Scientist: The target is a bacterial plasmid stabilization protein: MLVEFIEPASLELDDAIEYYNLQSAGLGFNFFDEVLETINLISLFPAIWSPNSNNTRKAVLSKFPFNLIYTILEEKIFIIAVAHQHREPEYWIDRMKE

The starting minibinder is: SAEEEIRRAAERARRRVEEAIEEAARAEREGDRDERVRRRLRRVAYDALAFLYIIPDLREEARRVAERYREILGDGNIRELREALRAILELLER

Computed backbone of the complex, before any changes:
């Protein structure tokens, strides 16, 4: 199943990669690599993570304190947030209206 | 169909990468070193690599391109980012 990032999520991905690269050279790429593996898994098994609120699902990264918030619409998967675990829950909710 | 949806997504990805390459070329000609331009170029590259990664026939090559350009995708200048985007475009044209 096809996976696409909405623009706010794409920005969050870029910000997280840059943040980790500032912490240690190459760490941002390790973060990106885990994101790639996670979206591949979501693409193969869209329902692998349990439903969350508001027609979303939360894929949990194992090596980094981030979640991918995604929704399934018309045989496509949209990543709506690349969310740090300490962010306010459902801060991305307004993105569902757009 | 799933095949048709993948084709349309690939066409969209190709267009975005082509537009980013053109933006990079413009910025180089004008001497623009705005971090916002570099950030946009990186974002397009990451999104395109993520798309390629879910395609089984292209996943290994997408991973190799991402590894080959990992430093550029983190801290490269506009010219270097344009080079990375051209490599990604080549995969999208397959």
């Amino acid at each position: 199943m096809l996976v696409e990032f909405i623009e706010p999520a794409s920005l969050e991905l870029d910000d997280a990669i840059e943040y980790y690269n500032l912490q240690s050279a190459g760490l941002g790429f390790n973060f990106f690599d885990e994101v790639l593996e996670t979206i591949n898994l979501i693409s193969l098994f869209p329902a692998i993570w349990s439903p969350n609120s508001n027609n979303t699902r939360k894929a949990v990264l194992s090596k980094f304190p981030f979640n991918l918030i995604y929704t399934i619409l018309e045989e496509k998967i949209f990543i709506i947030a690349v969310a740090h675990q300490h962010r306010e829950p459902e801060y991305w909710i307004d993105r569902m209206k757009e | 169909s799933a095949e048709e949806e993948i084709r349309r997504a690939a066409e969209r990805a190709r267009r975005r990468v082509e537009e980013a390459i053109e933006e990079a070329a413009r910025a180089e000609r004008e001497g623009d070193r705005d971090e916002r331009v570099r950030r946009r170029l990186r974002r397009v590259a990451y999104d395109a690599l993520a798309f390629l990664y879910i395609i089984p026939d292209l996943r290994e090559e997408a991973r190799r391109v991402a590894e080959r350009y990992r430093e550029i995708l983190g801290d490269g200048n506009i010219r270097e980012l344009r080079e990375a985007l051209r490599a990604i475009l080549e995969l999208l044209e397959r």

All structures and binding effects here are computed, not measured.

Does the binder mutant D47Q, E67R, D75E bind more tightly or more loosely than the starting design?

Colleague: More tightly, by prediction, so these edits stay. Binder Q47 keeps the hydrogen bond to target S10 and, being longer, also packs against it. Binder position 67 still meets target F29, and 75 makes no lasting contact. The closer fit at 47 may help, but no edit is tested alone.

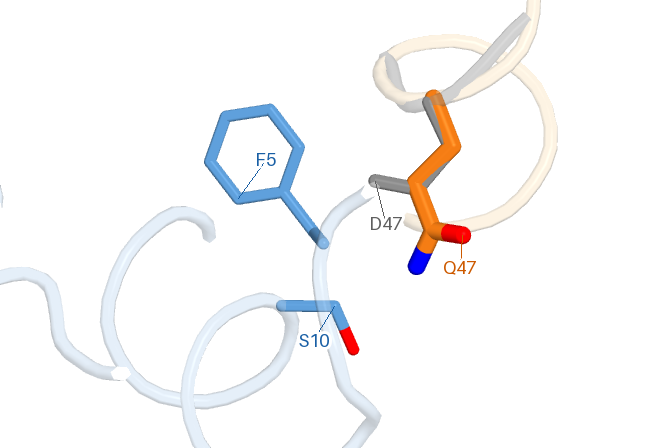
Binder edit D47Q is shown with the old side chain gray, the new one orange, and target F5 and S10 blue. Dashes in these pictures mark polar contacts in a single prediction; the text counts only contacts that most of the models share.

Scientist: Would E5S, R43F, R59N and R67S hurt the grip of the best design so far?

Colleague: Yes, predicted binding is far weaker, so they are dropped. They remove the binder arginines that lie against target L11, D14 and F29 and hydrogen-bond to target N40. No reliable pose emerges, so the responsible edit is unclear.

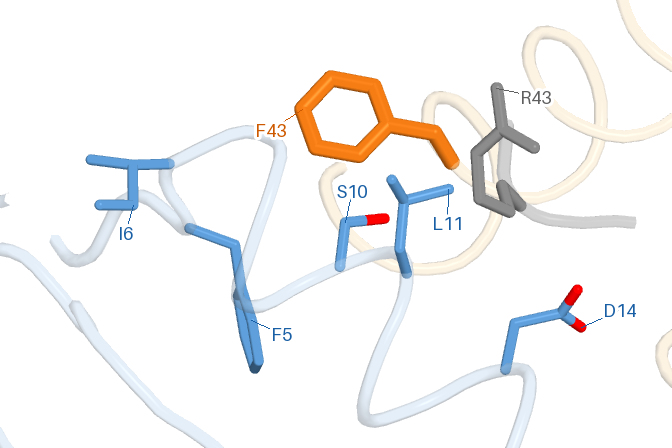
Binder edit R43F is shown near target S10, L11 and D14.

Scientist: Are R39Y, F51L and R59K expected to increase affinity?

Colleague: No, a large decrease is expected, and none is kept. Beforehand, binder R39 pairs with target D14, D15 and E18, binder F51 touches target L2, and binder R59 hydrogen-bonds to target N40. The mutant cannot be placed with confidence, leaving the cause open.

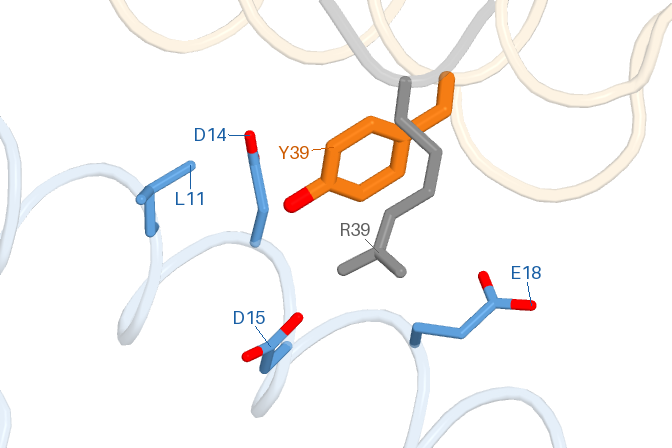
Binder edit R39Y is shown with target L11, D14, D15 and E18.

Scientist: What do Q47Y and G74E do to binding?

Colleague: They greatly weaken modelled binding and are discarded. Binder E74 reaches target N21, which glycine only grazes, but binder Y47 loses glutamine's hydrogen bond and packing with target S10. A bulky ring may fit that polar spot poorly.

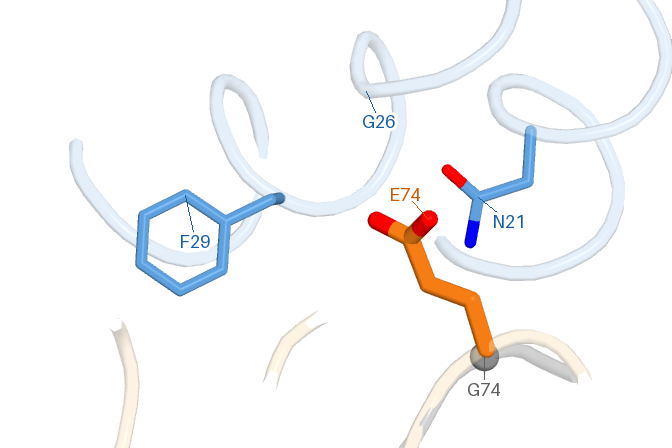
Binder edit G74E is shown with target N21, G26 and F29.

Scientist: Would Y46R with Q47N make a stronger or a weaker candidate?

Colleague: Weaker, the prediction suggests, so neither stays. Binder R46 still touches target I17 and F32 and forms salt bridges with target D14 and E18, but binder R42 and R39 lose their respective bridges to those acids. The arginines may be competing. The shorter binder N47 keeps its hydrogen bond to target S10 without the packing.

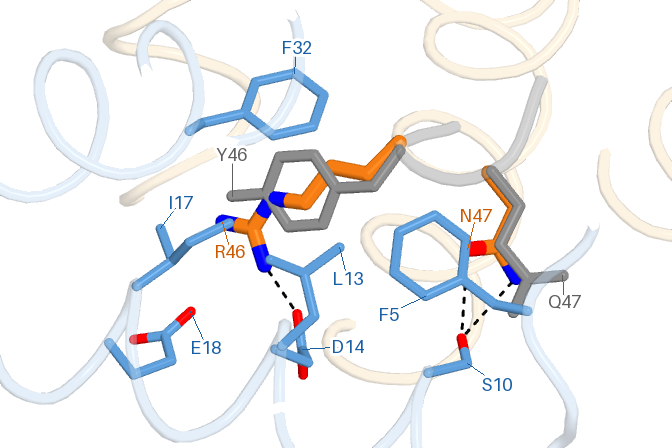
Binder edits Y46R and Q47N are shown with target S10, D14, I17, E18 and F32.

Scientist: Does the E5Q, Y46I mutant bind more tightly or more loosely than the best design so far?

Colleague: Far more loosely, as computed, so it is set aside. Binder E5 only brushes the target, whereas binder Y46 rests against target D14, I17 and F32. Isoleucine may not span that surface, though there is no dependable pose to check.

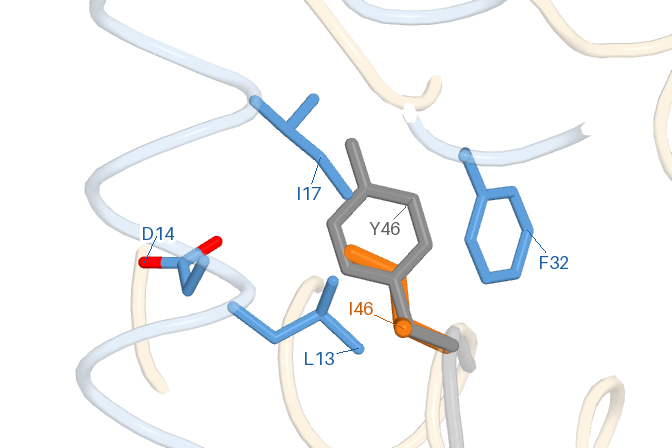
Binder edit Y46I is shown with target L13, D14, I17 and F32.

Scientist: Would E5K with Y46F hurt the binder's grip?

Colleague: Yes, severely in the prediction, and both are dropped. Phenylalanine retains the ring that meets target D14, I17 and F32, yet no trustworthy pose results. The tyrosine hydroxyl may matter, but the charge reversal at binder position 5 clouds that reading.

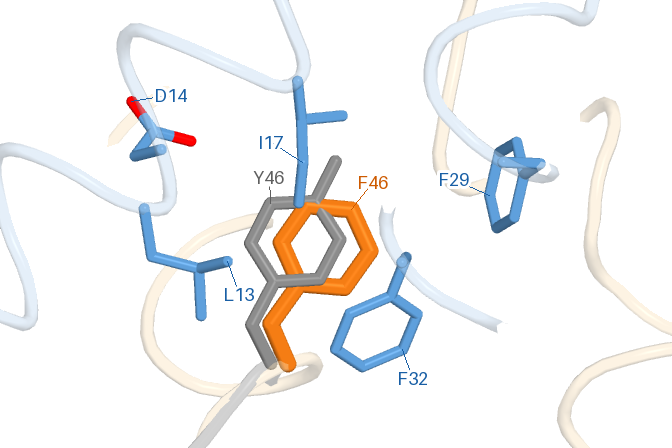
Binder edit Y46F is shown with target D14, I17 and F32.

Scientist: Should L49Y, A50L and R63K raise affinity?

Colleague: No, a large fall is expected, so they are left out. Binder Y49 adds target L36 to its contact with target F32, and binder L50 presses on target F5 and F32 where alanine makes only light contact. However, binder K63 loses arginine's salt bridges to target D33 and E37. Crowding or lost charge pairing could outweigh the added packing.

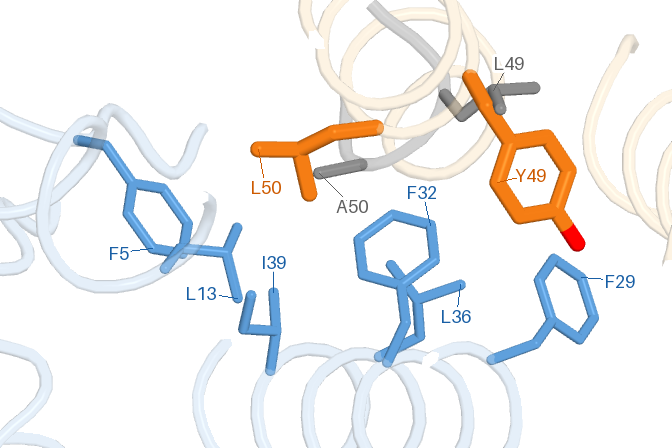
Binder edits A50L and L49Y are shown with target F5, F32 and L36.

Scientist: What do R64A and R70V do to binding?

Colleague: They strengthen predicted binding and are carried forward. Binder R70 lies against target F29 alone, while V70 nestles against target G28, F29 and F32. A compact hydrophobic side chain plausibly suits this aromatic patch. Binder position 64 has no stable contact either way, though it could contribute indirectly.

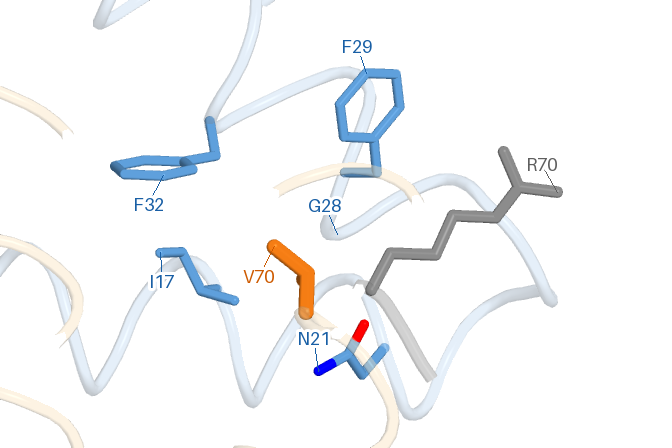
Binder edit R70V is shown with target G28, F29 and F32.

Scientist: Is the Y46W, V70R mutant a stronger or a weaker candidate?

Colleague: Much weaker, by prediction, so it is rejected. Binder W46 retains tyrosine's packing partners and hydrogen-bonds to target D14, while binder R70 gives up target G28 and F32. That loss is a plausible cause, although the larger ring may also cost something.

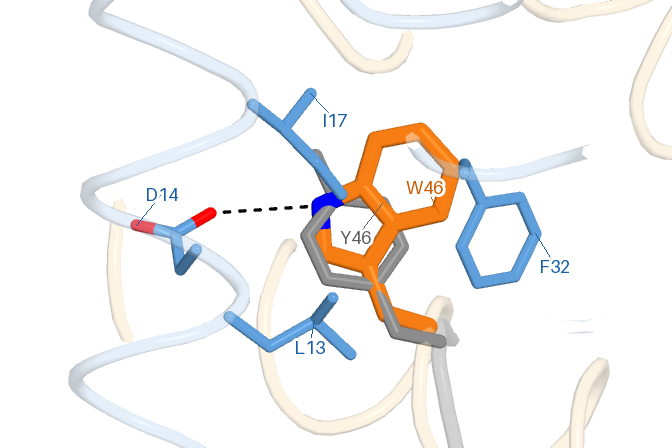
Binder edit Y46W is shown with target D14, I17 and F32.

Scientist: With E5R, I6L, R12L and E35R, is binding tighter or looser?

Colleague: Tighter, as modelled, making this the best design so far. Binder R5 gains a salt bridge to target E75. Binder L12 packs against target L2, giving up arginine's bridge to target E4, which binder R16 takes over. Binder L6 and R35 have no persistent contacts. The new charge pairing and hydrophobic contact may both help.

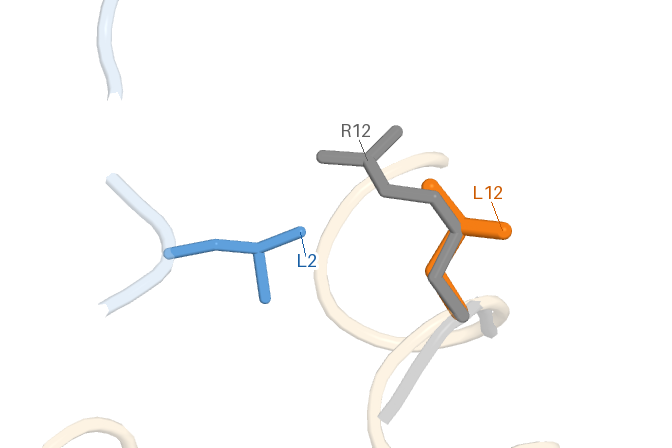
Binder edit R12L is shown beside target L2, with the old binder laid onto the new pose.

Scientist: Would A2E and R43A loosen the binder's hold?

Colleague: Yes, weaker binding is predicted, so this pair is dropped. Binder R43 hydrogen-bonds to the backbone of target F5 and lies along target I6, E7 and S10, whereas alanine merely skims that serine. Binder position 2 stays off the interface, so losing the long arginine is the likelier cause.

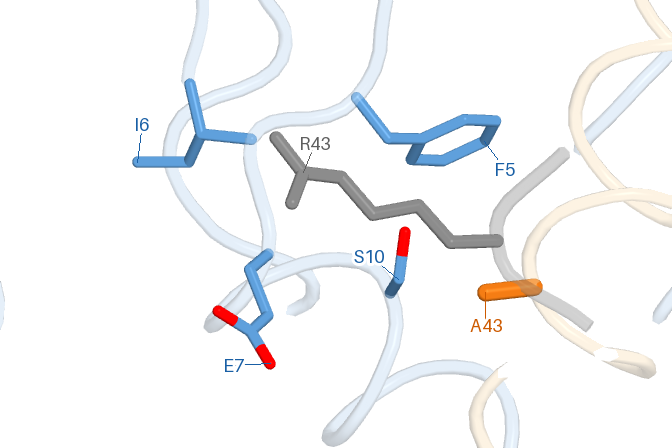
Binder edit R43A is shown with target F5, I6, E7 and S10.

Scientist: Are R39Q and V70R expected to increase affinity?

Colleague: No, a large decrease is expected, and the mutant is discarded. Beforehand, binder R39 touches target L11, and binder V70 touches target F29 and F32. Putting a charge back against those rings may hurt, but the pose is too uncertain to tell.

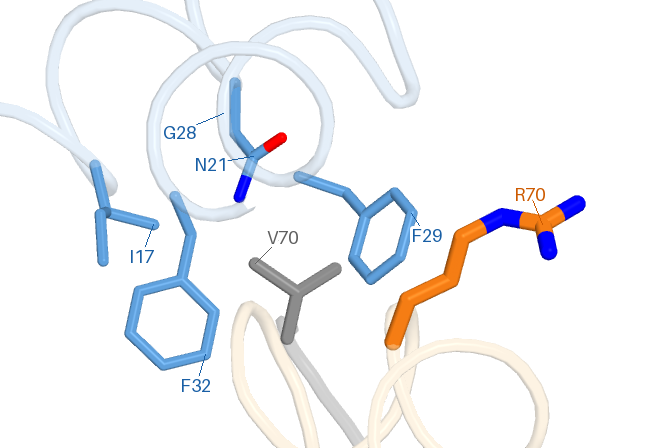
Binder edit V70R is shown with target G28, F29 and F32.

Scientist: What do A50V, V70R and R86L do to binding?

Colleague: They sharply weaken computed binding and are not kept. The pose changes, with binder position 50 moving from target V3 and I39 to target F5, L13 and F32. Binder R70 hydrogen-bonds to target N30 but loses target F32, and binder position 86 remains off the interface. Extra bulk at 50 or 70 may displace the binder.

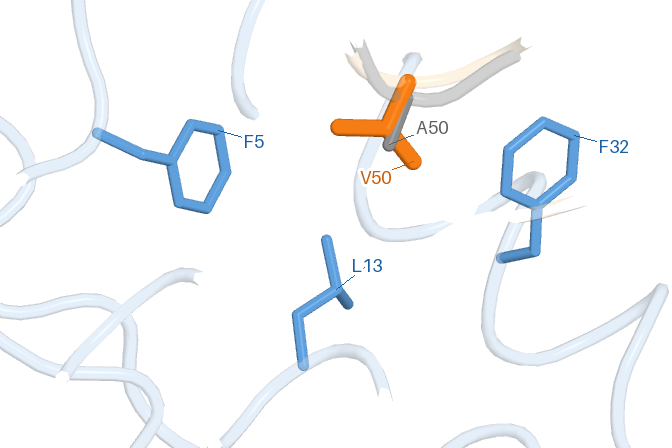
Binder edit A50V is shown with target F5, L13 and F32, with the old binder laid onto the new pose.

Scientist: Would A2E with I55T make a stronger or a weaker candidate?

Colleague: Stronger, according to the prediction, so both stay. Neither binder position makes a lasting target contact before or after, so the contacts do not explain the gain.

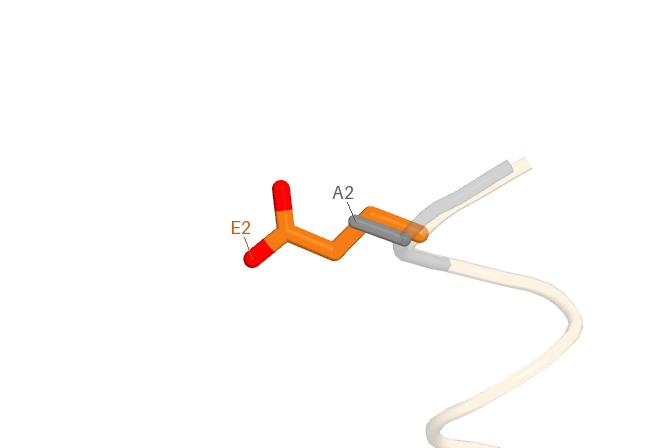
Binder edit A2E is shown with no target residue close enough to draw.

Scientist: Does the R39Q, F51V, I78V mutant bind more tightly or more loosely than the best design so far?

Colleague: More tightly, by prediction, and the edits are kept. Binder Q39 preserves the contact with target L11. The smaller binder V51 holds target L2 but releases target M1, which binder A9 now touches, and binder V70 regains target G28. Binder position 78 has no steady contact. The helices may settle more snugly, though no single edit can be credited.

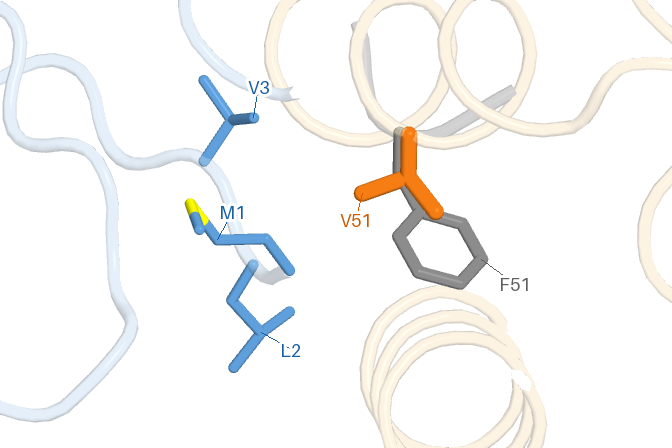
Binder edit F51V is shown with target M1, L2 and V3.

Scientist: Which design is best overall?

Colleague: That last mutant, predicted to bind far better than the start: SEEERLRRAAELARRRVEEAIEEAARAEREGDRDRRVRQRLRRVAYQALAVLYITPDLREEARAVARRYVEILGEGNVRELREALRAILELLER

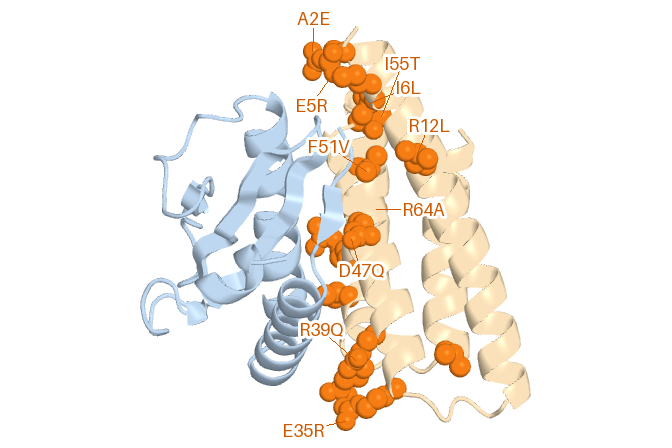
The final complex is shown with the target pale blue, the binder pale orange, and side chains that differ from the start as orange spheres.

Scientist: What does this target want from a binder?

Colleague: The predictions favor a closely fitted hydrophobic center on the binder's second and third helices. Binder Y46 covers target F5, L13, I17 and F32 while hydrogen-bonding to target D14. Binder L49 and the small A50 sit alongside, and the compact V70 meets target F29 and F32.

Around that center, they favor long polar side chains: binder R43 and Q47 for the backbone of target F5, and binder R5, R16, R42 and R63 for the target's acidic residues. Modest hydrophobic side chains at binder positions 12 and 51 suit target L2.

They disfavor replacing binder Y46, R43 or R63, enlarging positions 49 and 50, putting tyrosine at 47, or restoring arginine at 70. Every mutant combines edits, so each of these preferences remains an inference.